# Side-chain replacements in a minibinder against universal stress protein UspA

Target, UspA from the Terrabacteria group: MPGIVVGIDGSPNSERALDWAMRQGAALHVPVTVITVHEVAKSYWGHIPVIGPADRPLLDNLHQAAEEMTQKVASRMGNAQPASVSIRAVDGFVVKELVDASQDADMVVVGARGGSGFARLLMGSVSSEVVQHSACPVVIVPHKR

Starting binder, 63 residues: DDDDDRREARELAAAYQAILGDRHEVVFVGVSPDVPVLVIYDRRRSRRRRRRARRLLRALRRQ

Structure prediction before any mutation:
């Protein structure tokens, strides 16, 4: 099996998704790729939009934060670990990066927003777009209230 | 409480299924002691991808 892709943004919901993905990676003996995306900021000169590249130290900080969260989760799992764990901090658009990664994955894992019965709120814009375009199954990890 | 978590997850699955219509299949997977999750895949893209989705679901349920 080619493995699991999980998207995180540092939120508690994304940590729950990471925990689930890591435990499944261990149980299935497959690789886990952790992706965190710095979205390209738009700025304007008058009405003309300007898109610039991410600051390199910012991507290194995001990579370190994703690594620390992943190590935190792994420390709770004892000796049962995925076949491998890769951390990717990338510059781009979060939906595009997850959909691109779905081409070579068994599943893409994302967290859901908490539910109170209003279905549109349960499918945040990222999870909705990923579900519609993913090349592989998408696993939604519900928010714990 | 595990029973409350399972009930919420089934309600979420029904809500997701209603929004996505019949193009996607929303499958609730309750794996104790882990949190229940939803597995969502496009049932109309290709037979190869659908077979891979069903193989994944079987693997998750055997745990």
């Amino acid at each position: 099996m080619p493995g699991i892709v999980v998207g995180i943004d540092g939120s508690p919901n994304s940590e729950r998704a990471l925990d689930w993905a890591m435990r499944q990676g261990a149980a299935l003996h497959v690789p886990v790729t952790v992706i965190t995306v710095h979205e390209v900021a738009k700025s304007y000169w008058g009405h003309i939009p300007v898109i610039g590249p991410a600051d390199r130290p910012l991507l290194d900080n995001l990579h370190q934060a994703a690594e620390e969260m992943t190590q935190k989760v792994a420390s709770r799992m004892g000796n049962a670990q995925p076949a491998s764990v890769s951390i990717r901090a990338v510059d781009g658009f979060v939906v595009k990066e997850l959909v691109d990664a779905s081409q070579d994955a068994d599943m893409v894992v994302v967290g859901a927003r908490g539910g109170s019965g209003f279905a549109r709120l349960l499918m945040g814009s990222v999870s909705s777009e990923v579900v519609q375009h993913s090349a592989c199954p998408v696993v939604i990890v519900p928010h714990k209230r | 409480d595990d029973d409350d978590d399972r009930r919420e997850a089934r309600e979420l699955a029904a809500a997701y299924q209603a929004i996505l219509g019949d193009r996607h299949e929303v499958v609730f997977v309750g794996v104790s002691p882990d949190v229940p999750v939803l597995v969502i895949y496009d049932r109309r893209r290709s037979r190869r991808r659908r077979r891979r989705a069903r193989r994944l679901l079987r693997a998750l349920r055997r745990q």

The site centred on an UspA strand, where Val138 and Ile140 formed backbone hydrogen bonds with the binder's second strand. On one side, the binder's first helix covered UspA Met123, Val131 and Pro142. On the other, its second helix lay against UspA Trp20, Met107, Ala135 and Pro137.

All structures and binding effects were computed, and experiments might show otherwise. Each variant was built on and compared with the baseline, the best design up to that point. Residues belong to the binder unless assigned to UspA.

## 1. Positions 40, 60 and 63

With arginine in place of Ile40, valine in place of Leu60 and phenylalanine in place of Gln63, predicted binding was far worse than the baseline's. No reliable bound arrangement emerged. Ile40 had rested against UspA Val131 and Ile140, and Leu60 against UspA Trp20 and Gln24. Burying a charge at position 40 was a plausible cause, though it was not isolated.

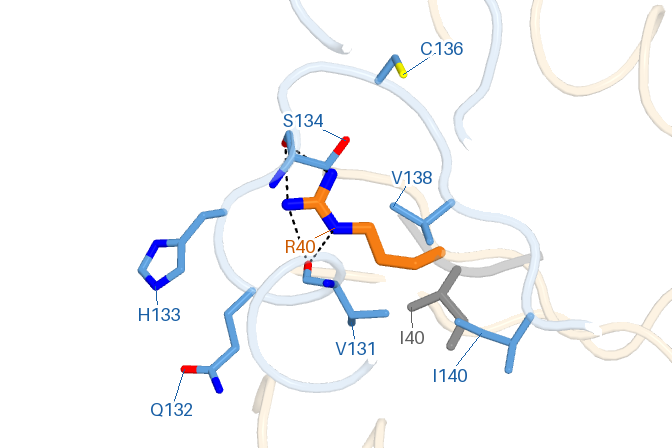
Arginine (orange) in place of Ile40 (gray), with UspA residues including Val131, Val138 and Ile140 in blue. Here and below, any dashes link polar atoms that lie close in one sampled model; the description keeps to bonds found in a majority of the models.

## 2. Positions 20 and 35

Phenylalanine in place of Leu20, with threonine in place of Val35, received a favorable prediction, and both were carried forward. The ring kept leucine's contacts with UspA Met123 and Val131 and extended to UspA Ser128 and Gln132, although Ile19 lost its packing. Position 35 stayed peripheral. The ring's broader coverage may explain the gain, but the replacements were tested only together.

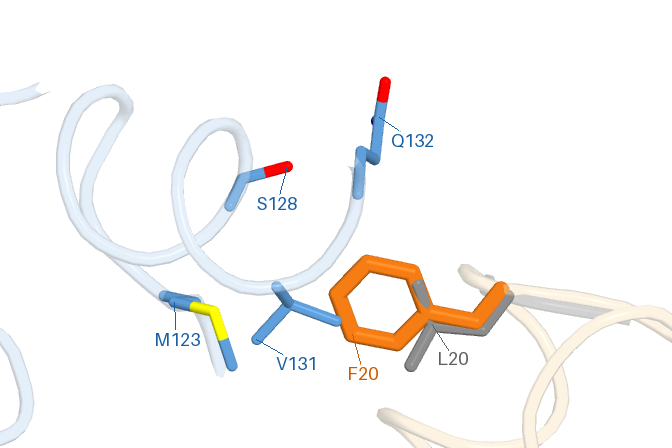
Phenylalanine in place of Leu20, with UspA Met123, Ser128, Val131 and Gln132.

## 3. Positions 19 and 41

Together, arginine in place of Ile19 and alanine in place of Tyr41 appeared to disfavor modelled binding. Arg19 gained a hydrogen bond to UspA Ser128, and Ala41 still met UspA Pro137. However, the binder shifted, and Ile40 came away from UspA Ile140. New contacts, including a salt bridge from Asp5 to UspA Arg120, evidently did not compensate.

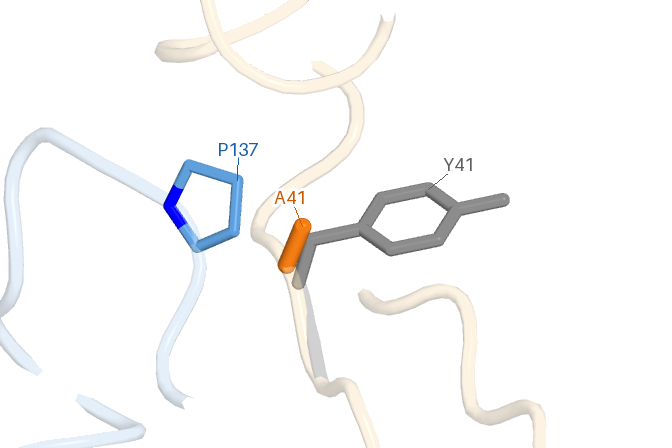
Alanine in place of Tyr41, with UspA Pro137.

## 4. Positions 25, 40 and 42

The variant with leucine in place of Glu25, valine in place of Ile40 and proline in place of Asp42 was predicted to perform worse than the baseline. Val40 kept its backbone hydrogen bond but no longer reached UspA Ile140. Positions 25 and 42 made no lasting target contact, though proline, lacking an amide hydrogen, may have unsettled the second strand.

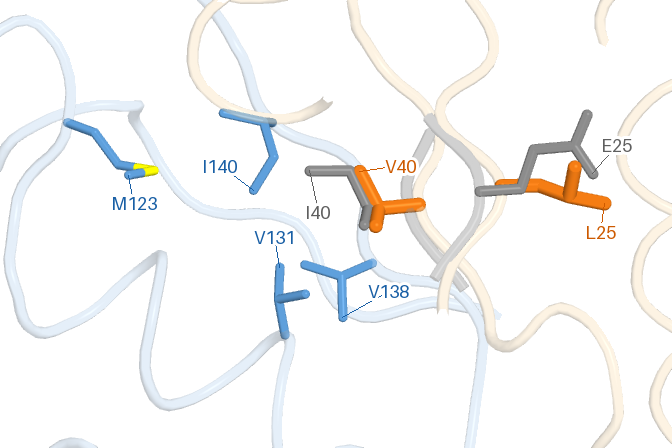
Valine in place of Ile40 and leucine in place of Glu25, with UspA Met123, Val131, Val138 and Ile140.

## 5. Positions 8, 16 and 48

For glutamine in place of Glu8, leucine in place of Tyr16 and threonine in place of Arg48, the computed call was favorable, and all entered the baseline. Position 8 gave up salt bridges to UspA Arg120 and Arg145. Leu16 retained UspA Met123 but not UspA Ile140, and position 48 stayed off the interface. These losses did not explain the improvement.

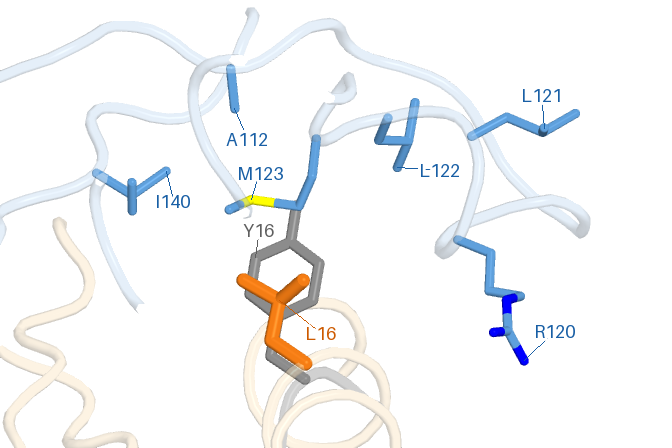
Leucine in place of Tyr16, with UspA Leu122, Met123 and Ile140.

## 6. Position 49

On its own, valine in place of Arg49 appeared to favor predicted binding, and it was retained. Both side chains lay against UspA Ala135. With valine, Arg45 gained hydrogen bonds to the backbone of UspA His133 and Ser134, while Arg52 switched its backbone partner from UspA Ala105 to UspA Gln103. A compact nonpolar residue probably suited this spot and left room for the nearby arginines.

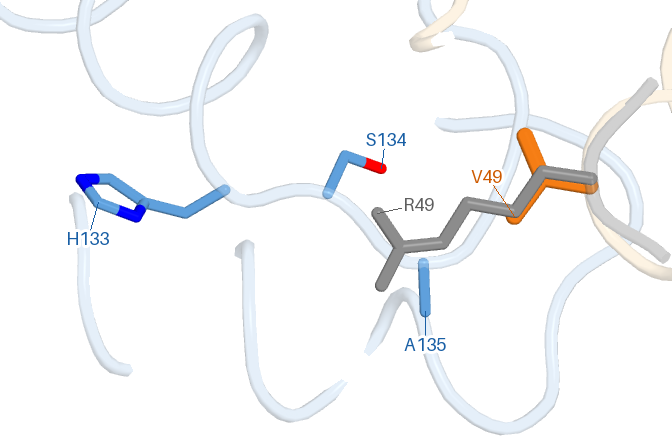
Valine in place of Arg49, with UspA His133, Ser134 and Ala135.

## 7. Position 16

With tyrosine in place of Leu16, modelled binding was worse than the baseline's. Leucine had packed against UspA Met123, whereas tyrosine only grazed UspA Ser127 and Ile140. Leu12 also lost contact with UspA Leu122. This isolated reversal suggested that the smaller, wholly nonpolar leucine fitted the patch better.

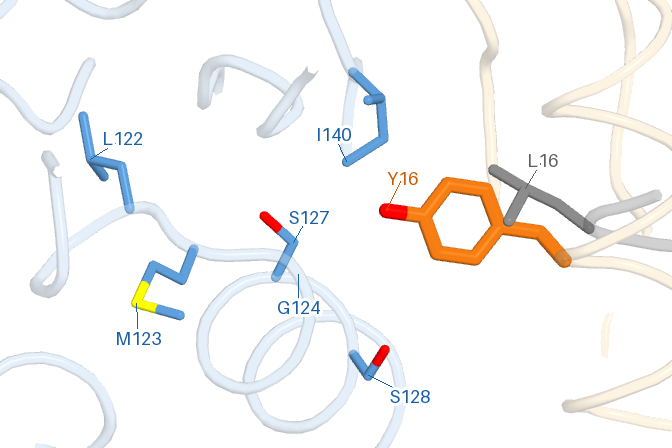
Tyrosine in place of Leu16, with UspA Leu122, Met123, Ser127 and Ile140.

## 8. Positions 41 and 49

Alanine in place of Tyr41, with arginine in place of Val49, drew a strongly unfavorable prediction. Both positions kept their partners, and Arg49 added a hydrogen bond to the backbone of UspA Ala135. Arg52, however, left UspA Gln103, Ala135 and Pro137 for a salt bridge with UspA Asp106, possibly a poor exchange.

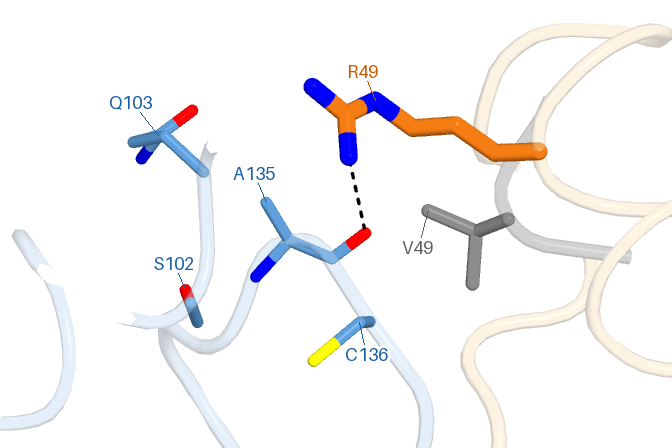
Arginine in place of Val49, with UspA Gln103, Ala135 and Cys136.

## 9. Positions 16 and 32

Tyrosine in place of Leu16 and proline in place of Ser32 jointly appeared to weaken computed binding. Tyrosine reached UspA Met123 and Ile140, but Leu12 again parted from UspA Leu122. Loop position 32 had no stable partner in either form. Tyrosine could have accounted for the decline, leaving proline's effect unresolved.

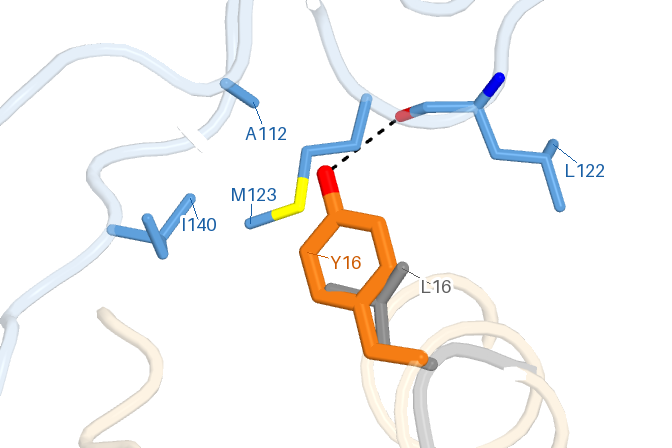
Tyrosine in place of Leu16, with UspA Ala112, Leu122, Met123 and Ile140.

## 10. Positions 16, 42 and 49

Combining tyrosine in place of Leu16, proline in place of Asp42 and arginine in place of Val49 gave far worse predicted performance. Tyr16 added a hydrogen bond to UspA Ser127, but Phe20 lost UspA Met123, Ile40 lost UspA Ile140, and Arg45 lost UspA His133. Pro42 stayed clear of the target. The scattered losses suggested a poorer overall fit.

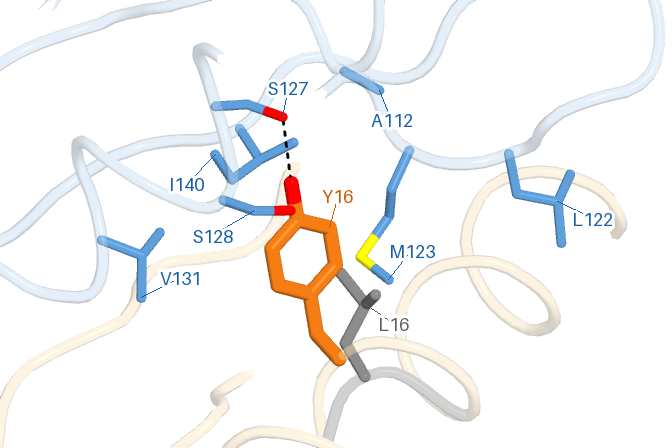
Tyrosine in place of Leu16, with UspA Met123, Ser127 and Ile140.

## 11. Position 40

For valine in place of Ile40, the predicted effect was neutral, and the baseline kept isoleucine. The shorter side chain lost UspA Ile140 but preserved packing with UspA Val131 and the backbone bond to UspA Val138. The decline in variant 4 therefore more likely involved Leu25 or Pro42.

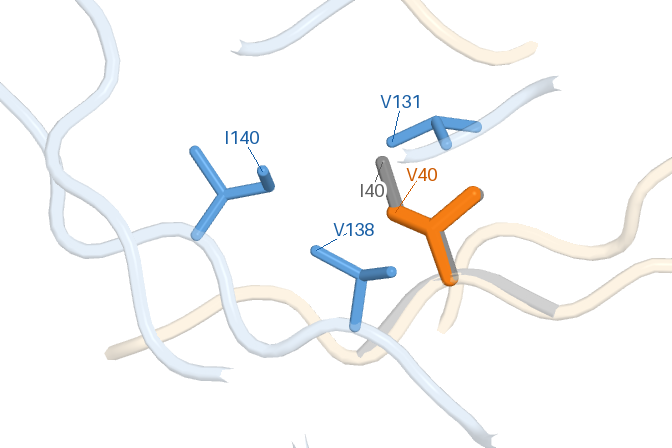
Valine in place of Ile40, with UspA Val131, Val138 and Ile140.

## 12. Positions 8 and 16

As a pair, glutamate in place of Gln8 and tyrosine in place of Leu16 appeared to disfavor modelled binding. Glu8 restored a salt bridge with UspA Arg145, and Tyr16 hydrogen-bonded to the backbone of UspA Leu122 and Met123, while Arg52 released UspA Gln103. The added polar contacts may not have repaid the cost of shedding water.

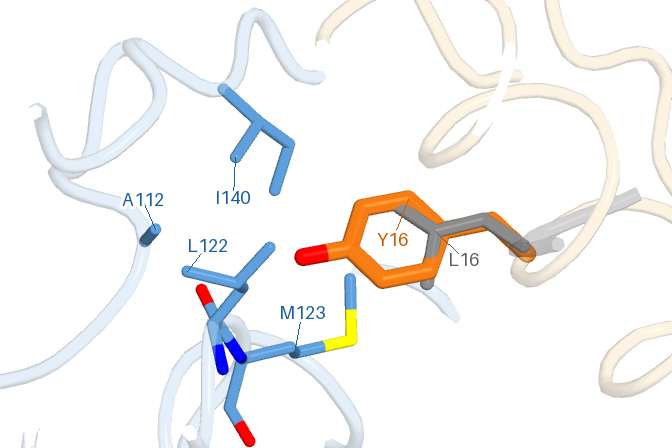
Tyrosine in place of Leu16, with UspA Leu122 and Met123.

## 13. Positions 40, 42 and 49

With valine in place of Ile40, proline in place of Asp42 and arginine in place of Val49, the binder was expected to perform far worse. Arg49 still met UspA Ala135, but Arg45 lost its bond to UspA His133, and both Leu16 and Phe20 left UspA Met123. Since Val40 alone had been neutral, Arg49 and perhaps Pro42 were the likelier causes.

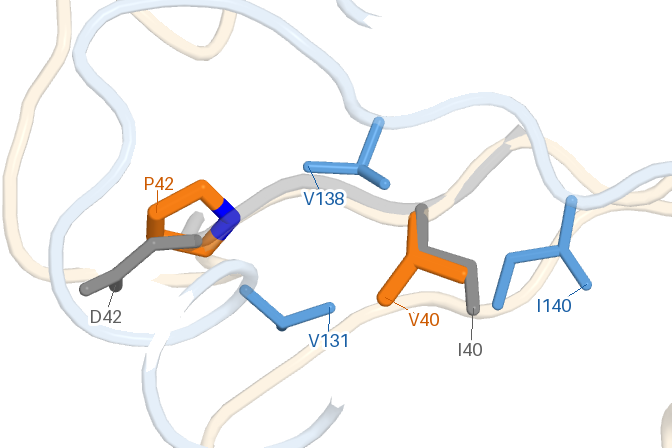
Valine in place of Ile40 and proline in place of Asp42, with UspA Val131, Val138 and Ile140.

## 14. Positions 37 and 52

Alanine in place of Val37, with proline in place of Arg52, was computed to be strongly unfavorable. Alanine kept UspA Trp20 but fell short of UspA Val139 and Val141. Proline touched UspA Asp106 instead of making arginine's hydrogen bonds and packing, and may have distorted the second helix. Either replacement could have been costly.

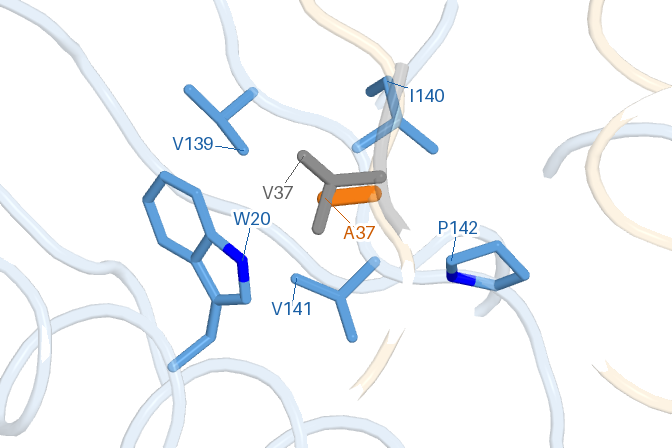
Alanine in place of Val37, with UspA Trp20, Val139 and Val141.

## 15. Position 28

Taken alone, tryptophan in place of Phe28 appeared to disfavor predicted binding. Neither ring made sustained contact with the target, yet Leu12 lost UspA Leu122. Extra bulk on the first strand may have altered the binder's internal packing.

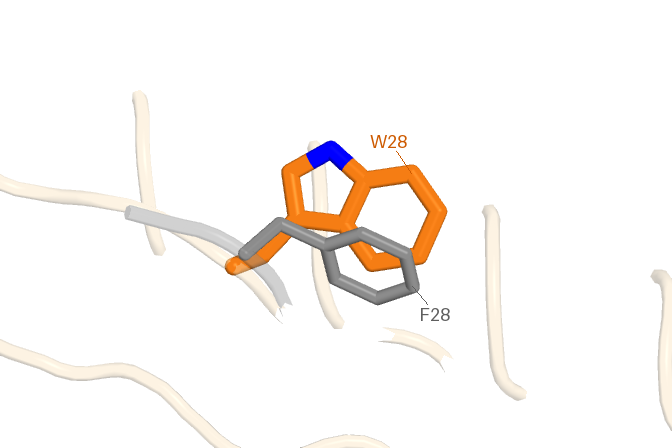
Tryptophan in place of Phe28, with no UspA residue near enough to show.

## 16. Position 33

The form with asparagine in place of Pro33 was predicted to bind less well than the baseline. Neither residue engaged UspA steadily, so contacts offered no explanation. Proline's rigidity may have helped shape the loop before the second strand.

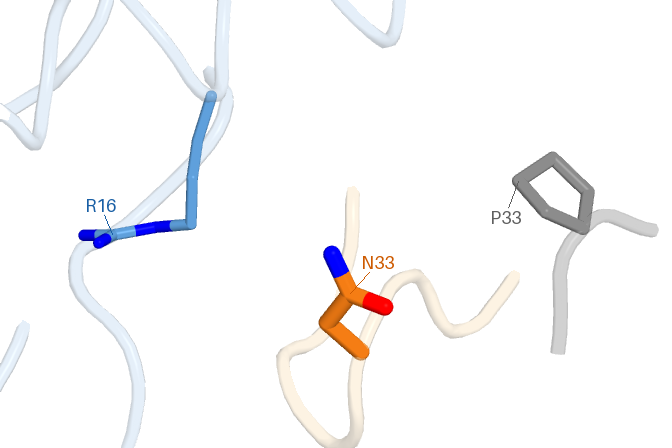
Asparagine in place of Pro33, with the earlier binder overlaid on the new pose beside UspA Arg16.

## 17. Positions 8, 16 and 40

For glutamate in place of Gln8, tyrosine in place of Leu16 and valine in place of Ile40, the modelled call was unfavorable. Glu8 only brushed UspA His143, and Val40 lost UspA Ile140. Tyr16 spread across UspA Leu122, Met123 and Ile140, yet the variant fell behind, like every other that restored this tyrosine.

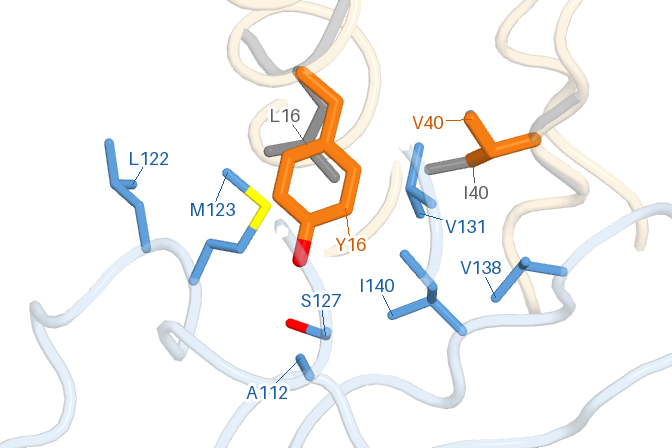
Valine in place of Ile40 and tyrosine in place of Leu16, with UspA Leu122, Met123, Val131 and Ile140.

## 18. Position 38

By itself, aspartate in place of Leu38 appeared to weaken predicted binding greatly. The backbone hydrogen bond with UspA Ile140 survived, but Leu12 lost UspA Pro142 and Val49 lost UspA Ala135. Aspartate is charged and a poor strand former, and it probably undermined the packing that supported the interface.

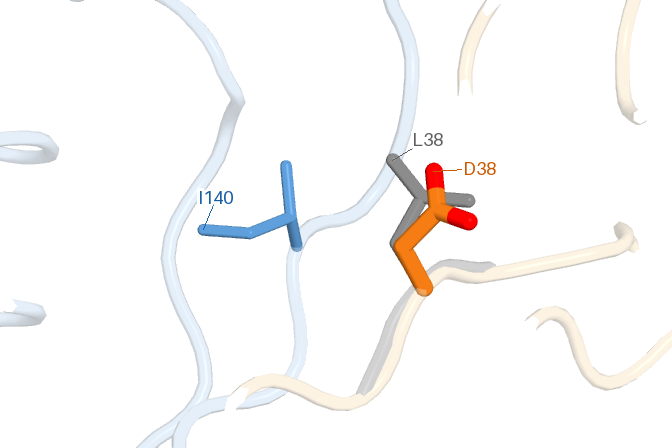
Aspartate in place of Leu38, with UspA Ile140.

## 19. Positions 15, 33 and 37

With aspartate in place of Ala15, leucine in place of Pro33 and tyrosine in place of Val37, computed performance was worse than the baseline's. Position 15 remained marginal, and Leu33 gained contact with UspA Arg23 and Gln24. Tyr37 kept UspA Trp20 and Val139 but lost UspA Val141, while Val49 and Arg52 also lost packing. The bulkier residues may have displaced the binder, although none was tested separately.

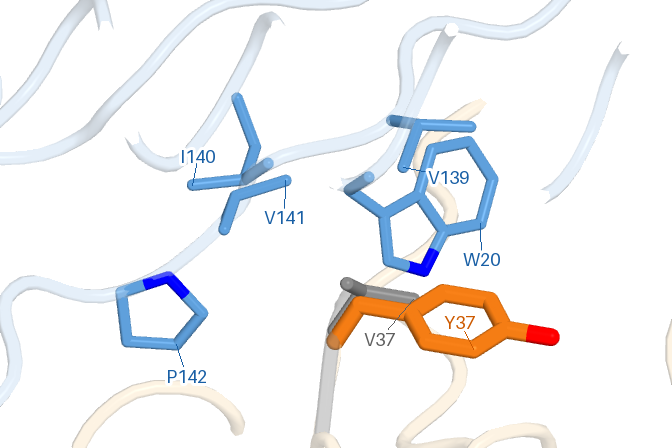
Tyrosine in place of Val37, with UspA Trp20, Val139 and Val141.

## The best design and what UspA favored

Variant 6 was the best design, with predicted binding far better than the starting binder's. It carried Gln8, Leu16, Phe20, Thr35, Thr48 and Val49.

Final sequence: DDDDDRRQARELAAALQAIFGDRHEVVFVGVSPDTPVLVIYDRRRSRTVRRRARRLLRALRRQ

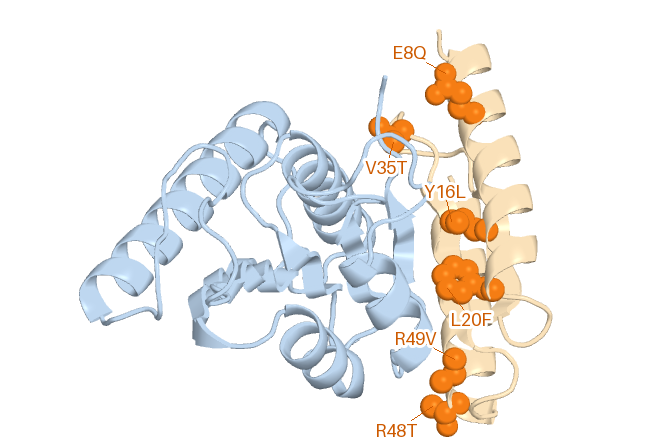
The final complex, with UspA in pale blue, the binder in pale orange and side chains that differ from the start as orange spheres.

The predictions favored a nonpolar central strand paired with UspA Val138 and Ile140. It held valine at 37, leucine at 38 and isoleucine or valine at 40, followed by Tyr41 against UspA Pro137. On the first helix, Leu12, Leu16 and the aromatic Phe20 covered the hydrophobic surface around UspA Leu122, Met123 and Val131, with His24 bonding to the target backbone nearby. On the other side, compact Val49 sat against UspA Ala135, Arg45 and Arg52 supplied hydrogen bonds to the target backbone, and Leu56 and Leu60 covered UspA Met107 and Trp20, respectively.

The predictions disfavored tyrosine at 16, aspartate at 38 and arginine at 49, as well as tryptophan at 28 and asparagine at 33 outside the interface. Arginine at 40, alanine or tyrosine at 37, alanine at 41 and proline at 42 or 52 were also suspect, though tested only in combinations. Overall, modelled binding favored well-fitted nonpolar packing, and extra salt bridges or hydrogen bonds were no assurance of improvement.